The binder covered a mostly helical face of the Campylobacter acyl carrier protein, where methionine, isoleucine and valine side chains form a hydrophobic patch bordered by acidic residues, lysines and a tyrosine. The structures and binding effects described here were all computed, and none was measured.

Target sequence: MDKKIAKFKDTIECDEPITPQTPLDSLAEWDSMGKISTIVMLADDYNHTLTYDELKELKVVGDILDLMNE

Starting nanobody (VHH) sequence: EVQLVESGGGLVQPGGSLTLSCAASGFSFSILTMAWYRQAPGKKRELVAGITSDGRTRYMDSVKGRFTISRDNAKNSVYLQMNSLRAEDTAVYYCATFVEYEDEYGEEQLLLLWGQGTLVTVSS

Folding the sequences together gives this model.
């Protein structure tokens, strides 16, 4: 879990403390650039191509971490 | 049809400069958030710079102060000005965005759109 959080923070360039319960829309880094970077990371590192329905359902950091599975 | 086309890559000496361009076509609206990525041989793609539709920019730390992203809405284009180039900047540079569209069944879909890439080689 700590490694996944660190990877997500690096992906969106977030320096603030976050937890799996942190709302994504509370993060300034969860903008269009953060979303693009996350989509690329999931595809490249976890072979997960994010669907539009999945994008709409992302509400908290934990939702991203749950997709970071090999 | 929807396309992103990069240009401006080439061979440059360390300390040199290049300007990359990305032209978008087939879009009926203003430029979305646009980003430049790069991929060096044997490495994963990494974000270099991005620019939002309202002009806010973000850069990876290693390029801050050397690279500048900009856009021209009238030309549907984004640019990456690269100064003080280093050997580590050698990579294929890609322009990227995502587009939301409605498929033939009425369901919204997400398309991550990439250009063909333009090669930048910084040789010492």
């Amino acid at each position: 879990m700590d490694k996944k959080i660190a990877k997500f923070k690096d992906t969106i360039e977030c320096d603030e403390p976050i937890t799996p319960q942190t709302p994504l829309d509370s993060l300034a880094e969860w903008d269009s650039m953060g979303k693009i970077s996350t989509i690329v990371m999931l595809a490249d590192d976890y072979n997960h191509t994010l669907t539009y329905d999945e994008l709409k359902e992302l509400k908290v950091v934990g939702d991203i971490l749950d997709l970071m599975n090999e | 049809e929807v396309q992103l086309v990069e240009s401006g890559g080439g061979l440059v000496q360390p300390g040199g400069s290049l300007t990359l361009s990305c032209a978008a076509s087939g879009f009926s609206f203003s430029i979305l958030t646009m980003a430049w990525y790069r991929q060096a041989p044997g490495k994963k793609r990494e974000l270099v710079a991005g620019i939002t539709s309202d002009g806010r920019t973000r850069y990876m730390d290693s390029v801050k102060g050397r690279f500048t992203i900009s856009r021209d809405n009238a030309k549907n284009s984004v640019y990456l000005q690269m100064n003080s180039l280093r050997a580590e900047d050698t990579a294929v540079y890609y322009c990227a965005t995502f587009v939301e569209y409605e498929d033939e069944y009425g369901e919204e879909q997400l398309l991550l759109l990439w250009g063909q890439g333009t090669l930048v080689t910084v040789s010492s």

Residues are numbered sequentially along each chain, without an antibody numbering scheme. Initially, binder T33 in CDR1 and R58 in CDR2 lay against target M33. Framework residues Y37 and W114 covered target V40, while binder K44 and R45 formed salt bridges with target D45 and D44. In CDR3, F98 met target I36 and I39, and binder E100, E108 and L110 gathered around target Y52. Each candidate was made from and compared with the parent sequence, meaning the best design at that point.

## Candidate 1: R58Y

R58Y in CDR2 left computed binding about the same. Tyrosine kept the arginine's packing against target M33 and added a hydrogen bond to target D31, which also gained a salt bridge from binder R56. Binder L110 lost contact with target L55, possibly offsetting these gains. The mutation was not retained.

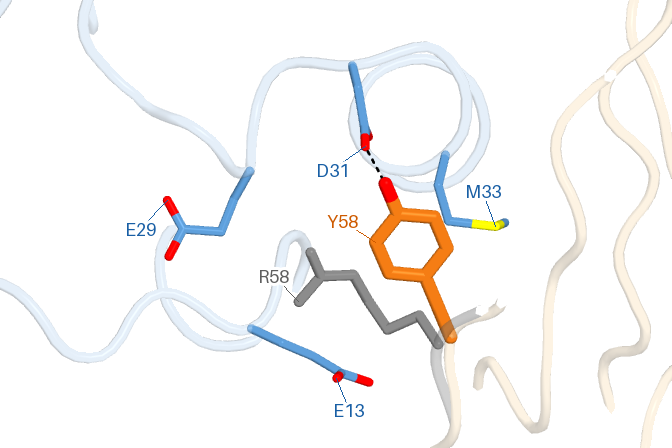
R58Y beside target E13, E29, D31 and M33, with the old side chain gray, the new one orange and target residues blue. Dashes in these pictures mark polar contacts in a single prediction; only those that persist from model to model count as bonds in the text.

## Candidate 2: G50F

With G50F in CDR2, computed binding went down. The glycine had only grazed target M33, and the mutant could not be placed reliably on the target. A phenyl ring may need more room than this position offers.

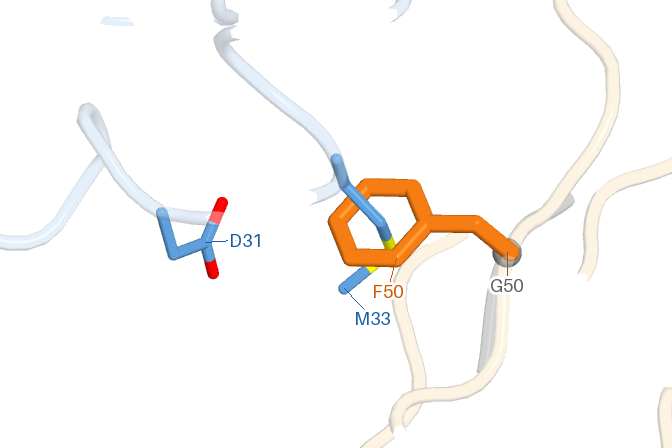
G50F laid onto the parent's pose, with target D31 and M33.

## Candidate 3: R56A/Y59F/F98T/L112A

R56A/Y59F/F98T/L112A ranked about level with the parent sequence and was not kept. In CDR3, threonine at 98 held target I36 but gave up I39, which binder A112 now contacted more fully than the leucine had. The two shifts may have balanced. In CDR2, position 56 still lacked a steady partner, and position 59 still only brushed target E13.

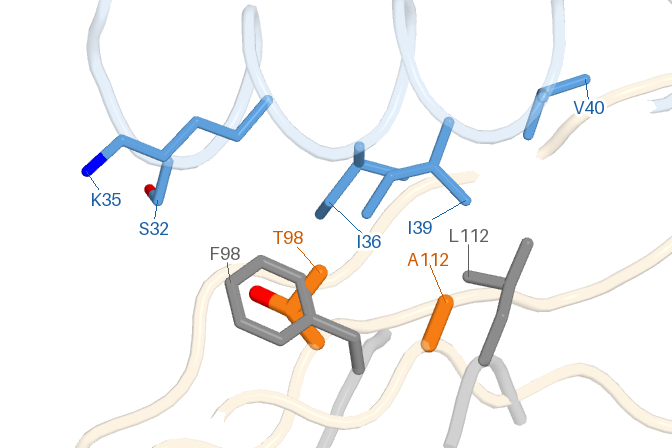
F98T and L112A with target S32, K35, I36, I39 and V40.

## Candidate 4: S53D/F98L

Computed binding went up with S53D/F98L, which became the parent sequence. Leucine at CDR3 position 98 rested on target I36 and I39, as phenylalanine had, and CDR2 position 53 had no stable contact before or after. A branched aliphatic side chain may fit the two isoleucines better than a flat ring, but the unchanged contacts do not explain the gain, and neither mutation was tested alone.

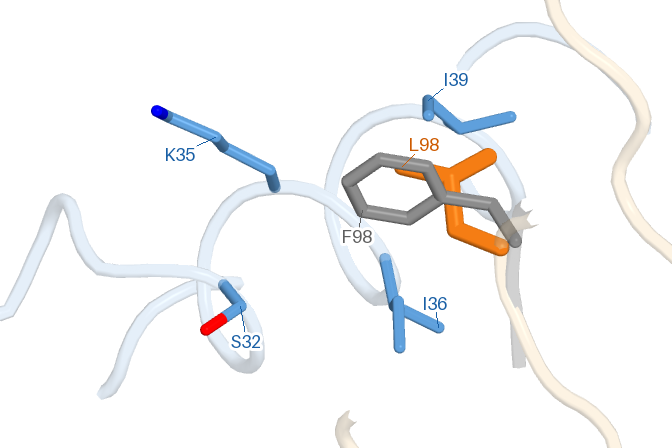
F98L with target S32, K35, I36 and I39.

## Candidate 5: T33R/R58W

T33R/R58W ranked far lower. In the parent, binder T33 hydrogen-bonded to target S32 and lay against S32, M33 and I36, while binder R58 bonded to the target I12 backbone and contacted E13 and M33. The mutant had no dependable modelled position. Two bulky replacements around target M33 could have caused crowding, though their effects could not be separated.

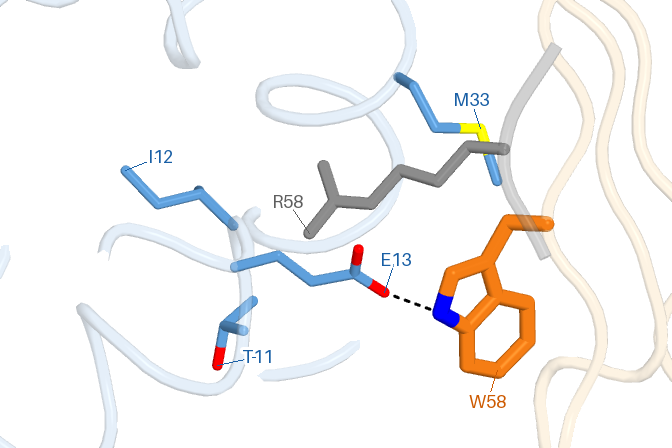
R58W with target T11, I12, E13 and M33.

## Candidate 6: G50P/E108Q

The pair G50P/E108Q lowered computed binding. Binder G50 had lightly touched target M33, and E108 in CDR3 had both packed against and hydrogen-bonded to target Y52. The new complex was too uncertain for contacts to be assigned. Proline restricts the backbone where glycine is flexible, which may have mattered, as may the loss of charge at 108.

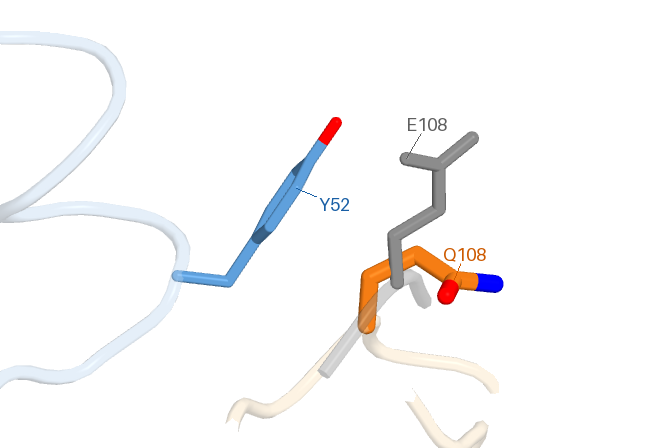
E108Q with target Y52.

## Candidate 7: Y59H

Y59H made no appreciable difference to the ranking, and the parent sequence stood. This CDR2 tyrosine had marginal contact with target E13, and histidine had no steady contact at all, consistent with a peripheral position.

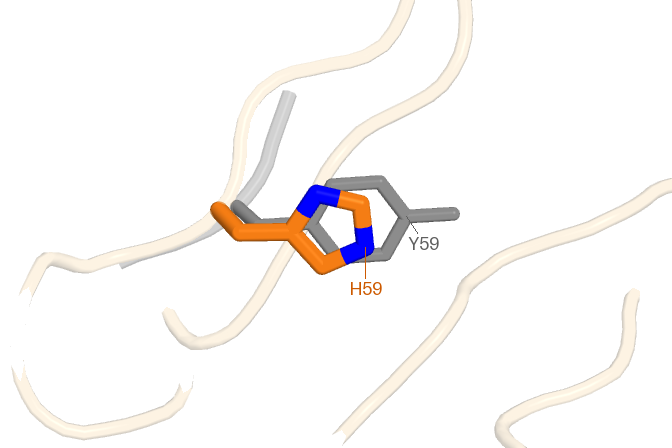
Y59H, with no target residue near enough to be drawn.

## Candidate 8: T33A

T33A in CDR1 ranked higher and was carried forward with S53D/F98L. Alanine stayed against target S32 and M33 but gave up threonine's hydrogen bond to S32 and its contact with I36. The backbone of binder L32 now bonded to target S32, binder T52 reached target M33, and binder R45 packed against target D44. The smaller side chain probably let the loop settle against the helix. That apparently outweighed the packing lost between binder L98 and target I39, and between binder E100 and E108 and target Y52.

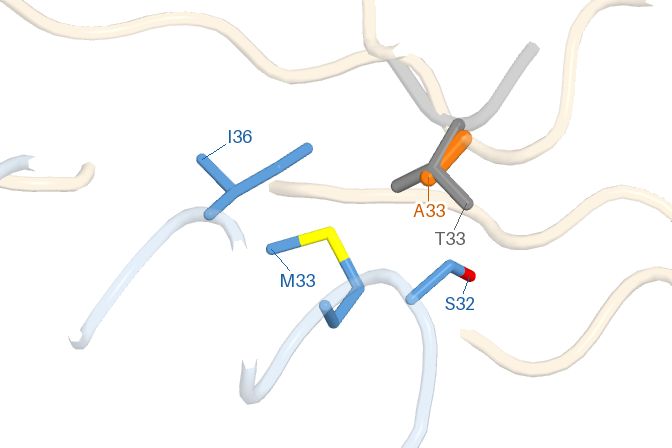
T33A with target S32, M33 and I36.

## Candidate 9: A33G/L98Y/Y101F/E108L

Computed binding fell with A33G/L98Y/Y101F/E108L. Without its methyl group, binder position 33 lost its packing on target S32 and M33 and only skimmed S32 and I36. Tyrosine at 98 reached further than leucine, adding target K35, I39 and L55. Binder position 108 kept its backbone hydrogen bond to target Y52, and 101 remained without a steady contact. Broader CDR3 coverage may not have compensated for the looser fit of CDR1.

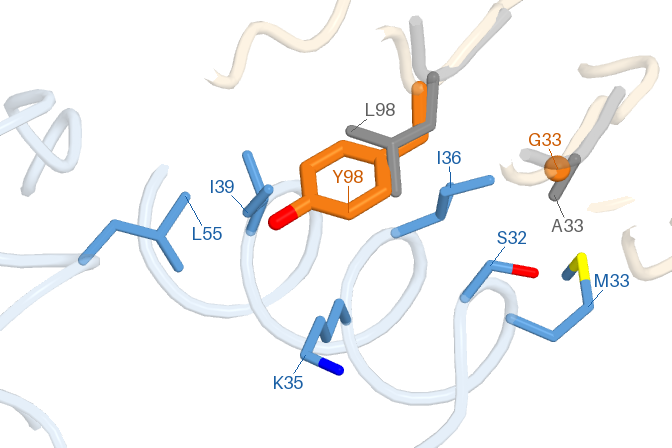
L98Y and A33G with target S32, M33, K35, I36, I39 and L55.

## Candidate 10: I51L/L98V/Q109V/L110M

I51L/L98V/Q109V/L110M ranked below the parent sequence. Binder V98 kept target I36 but exchanged S32 for Y52, while binder V109 lost the glutamine's packing on Y52. Methionine at 110 contacted target Y52 and K56 instead of Y52 and L55, and its backbone bonded to target D53. Binder position 51 stayed marginal. Meanwhile, binder L32 and A33 lost their hold on target S32 and M33, suggesting that the new CDR3 contacts came at the expense of CDR1.

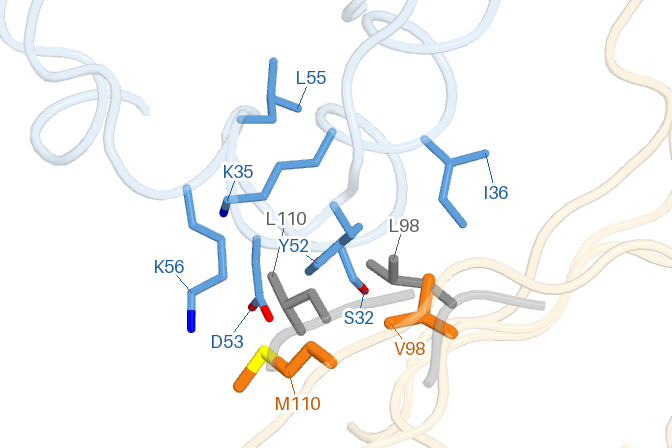
L110M and L98V with target S32, K35, I36, Y52, D53, L55 and K56.

## Candidate 11: L32P/R58K/Q109E/L110Y

For L32P/R58K/Q109E/L110Y, computed binding went down. Proline, which constrains the backbone and lacks an amide hydrogen, did not keep the hydrogen bond from binder position 32 to target S32. Lysine at 58 stayed on target M33 but paired with E13, replacing arginine's links to D31 and the I12 backbone. Binder E109 retained target Y52, whereas Y110 kept only target L55. Binder T52 also left target M33. Any of these losses could have contributed.

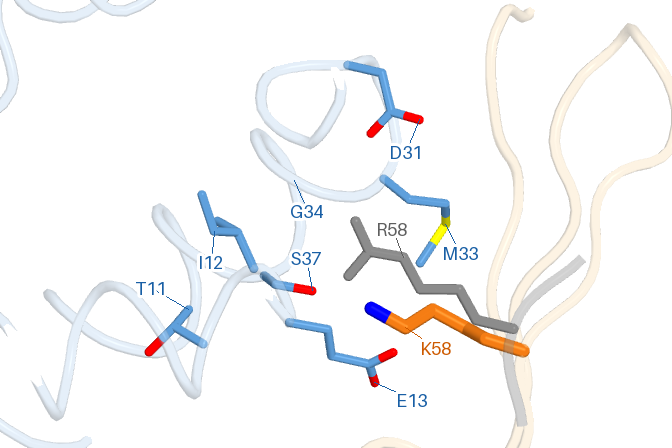
R58K with target T11, I12, E13, D31, M33, G34 and S37.

## Candidate 12: L32A/G50K

L32A/G50K ranked lower. The new lysine lay against target M33, and both it and binder R58 formed salt bridges with target E13. However, binder positions 32 and 33 lost their contacts with target S32, and binder L47 and T52 came away from target M33. The added charge pairs seem to have been worth less than the close fit they replaced.

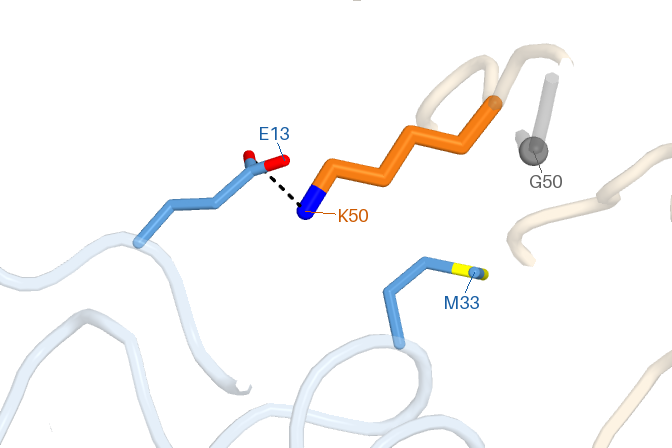
G50K with target E13 and M33.

## Candidate 13: A33V/G50I

Computed binding dropped with A33V/G50I. Isoleucine at 50 packed against target M33, while valine at 33 kept target S32 but traded M33 for I36. Binder R58 gained a salt bridge to target E13, yet binder L32, A35 and Y37 lost their respective contacts with target S32, M33 and I36. The two branched side chains may have held the surfaces apart.

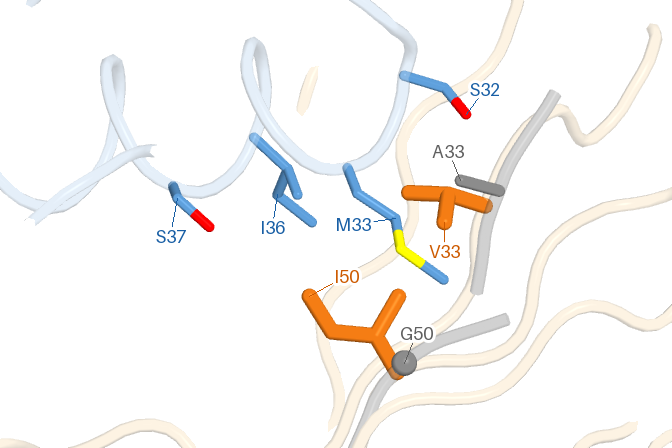
A33V and G50I with target S32, M33, I36 and S37.

## Candidate 14: A33S

The single mutation A33S ranked lower. Serine preserved alanine's packing on target S32 and M33 and added a hydrogen bond to S32, so the contacts alone do not explain the decline. Since threonine also ranked below alanine, burying a hydroxyl here may cost more in lost hydration than its hydrogen bond returns.

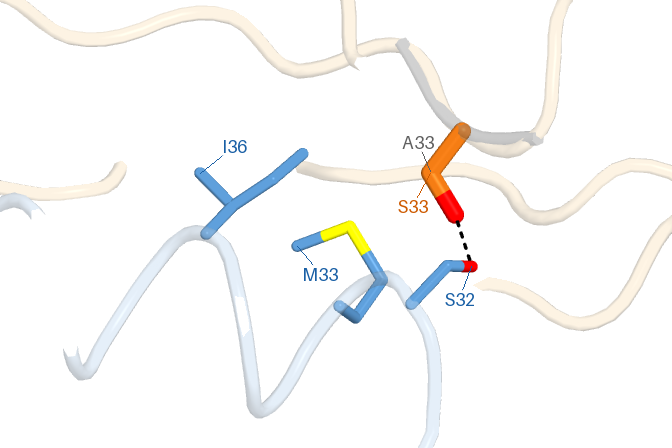
A33S with target S32, M33 and I36.

## Candidate 15: I51V/R58Y/L110Y/L112I

I51V/R58Y/L110Y/L112I sent computed binding sharply down. Tyrosine at 58 engaged target E13 in place of arginine's contacts with I12, D31 and M33, and binder R45 lost its packing on target D44. The other three mutated positions kept their partners. R58Y alone had been neutral in the starting design, so the large drop presumably depended on the accompanying mutations or the changed parent.

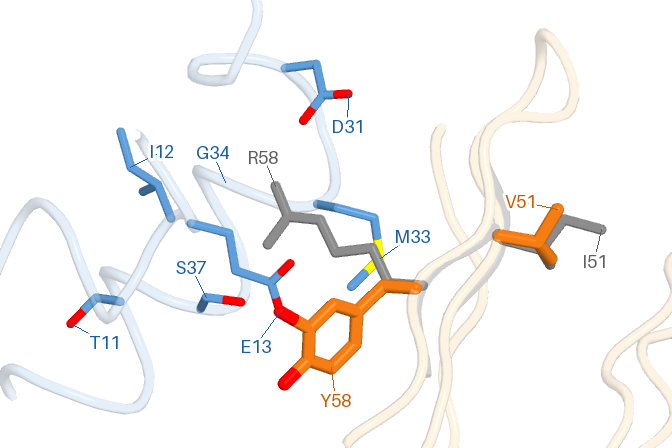
R58Y and I51V with target T11, I12, E13, D31, M33, G34 and S37.

## Candidate 16: D54G/L110E

Computed binding was essentially unchanged by D54G/L110E, which was not adopted. At CDR3 position 110, a salt bridge to target K35 replaced leucine's packing on target Y52 and L55, perhaps an even exchange. Binder L98 also gained contact with K35, while CDR2 position 54 had no stable partner in either form.

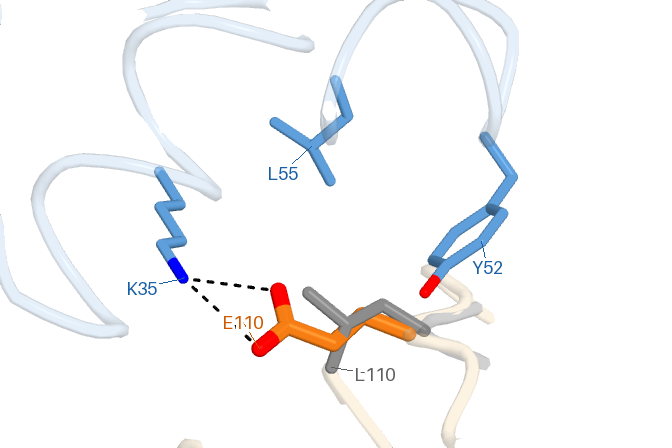
L110E with target K35, Y52 and L55.

## Candidate 17: T57I/Y101I/Y105D/L110E

With T57I/Y101I/Y105D/L110E, computed binding went up, and all four mutations entered the parent sequence. Binder E110 again left target Y52 and L55 for a salt bridge with K35, this time also packing against that lysine, as did binder L98. Binder positions 57, 101 and 105 had no steady contacts before or after. Because L110E had brought no gain alongside D54G, the other mutations may have helped indirectly, for instance through loop shape.

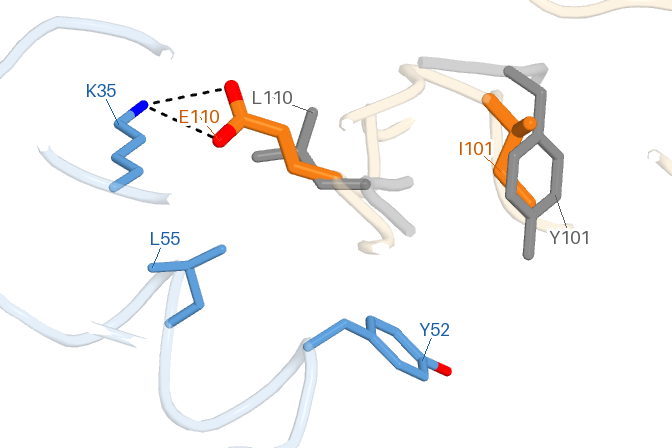
L110E and Y101I with target K35, Y52 and L55.

## Candidate 18: A33V/G50K/R56L/L111P

A33V/G50K/R56L/L111P ranked far below the parent sequence. The nanobody adopted a different pose, in which none of the four new residues steadily touched the target. Previously, binder A33 had rested on target S32 and M33, binder R56 had paired with target D31, and binder L111 had met target Y52. Added bulk at 33 and 50 plausibly disrupted the fit, although the lost charge and the CDR3 proline could also have contributed.

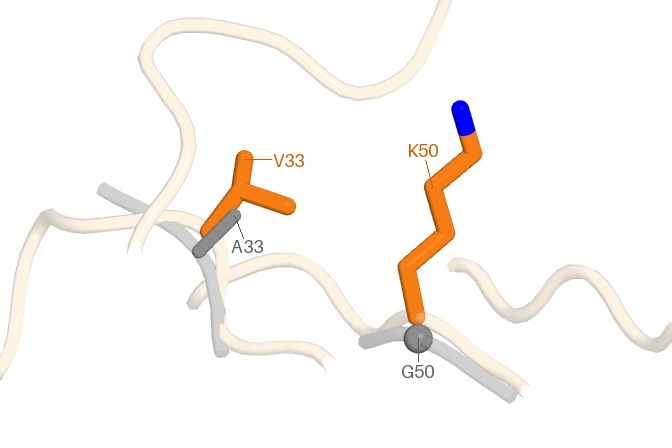
A33V and G50K, with the old binder laid onto the new pose and no target residue near enough to be drawn.

## Candidate 19: T52Q/R58G/E107D/L111M

The ranking held about steady with T52Q/R58G/E107D/L111M, leaving the parent sequence in place. Glycine at 58 removed arginine's contacts with target I12, E29, D31 and M33. Glutamine at 52 kept threonine's packing on target M33 and added hydrogen bonds to D31 and the S32 and M33 backbone, which may have compensated. The shorter aspartate at 107 lost the salt bridge to target K56, and binder L32 lost its bond to target S32. Binder M111 remained on target Y52.

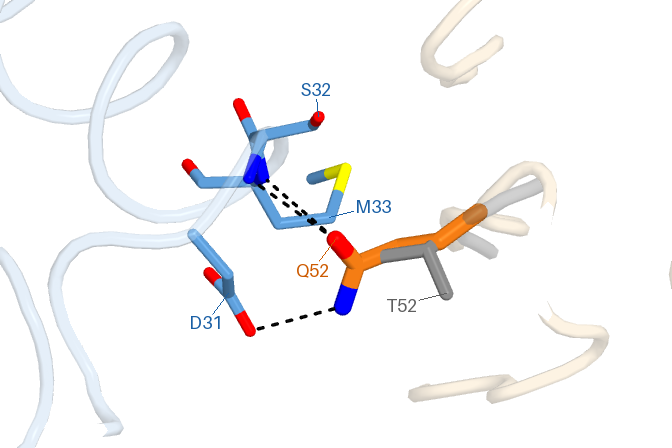
T52Q with target D31, S32 and M33.

## Final design and target preferences

Candidate 17 was the best design overall, carrying T33A/S53D/T57I/F98L/Y101I/Y105D/L110E. It ranked far higher than the starting nanobody, and its interface was predicted with moderate confidence.

Final sequence: EVQLVESGGGLVQPGGSLTLSCAASGFSFSILAMAWYRQAPGKKRELVAGITDDGRIRYMDSVKGRFTISRDNAKNSVYLQMNSLRAEDTAVYYCATLVEIEDEDGEEQELLLWGQGTLVTVSS

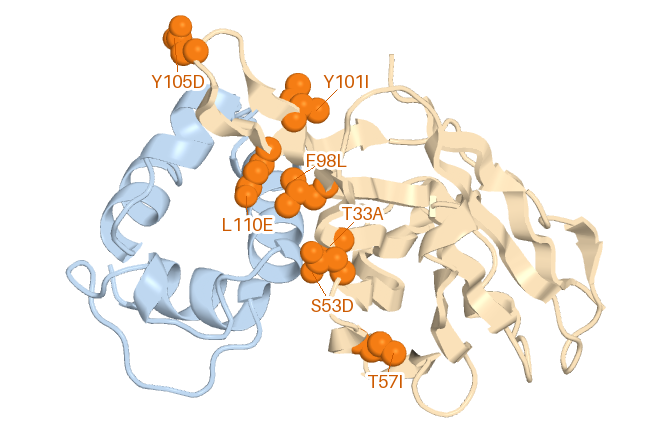
The final complex, with the target pale blue, the binder pale orange and side chains that differ from the start as orange spheres.

The predictions favored a close fit around target S32 and M33, with alanine at binder position 33 and glycine at 50. T33A was the only gain isolated to one mutation. In this arrangement, the binder L32 backbone bonded to target S32, and binder A35, L47, T52 and R58 surrounded target M33. Hydrophobic and aromatic side chains at binder Y37, L98, L112 and W114 covered target I36, I39 and V40, while binder Q109 and L111 lay against target Y52.

Around this core, the favored design matched charges. Binder R56 and R58 faced target D31, binder K44 and R45 faced target D45 and D44, and binder E107 and E110 faced target K56 and K35. Some of these pairs appeared replaceable, since candidates lacking R56, R58 or E107 could rank level with their parents.

The predictions argued against a hydroxyl at binder position 33 and phenylalanine at 50. Every other candidate that replaced A33, G50 or L32 also ranked lower, although each carried several mutations. Added salt bridges or wider CDR3 packing were generally disfavored when they came with a looser fit around target S32 and M33.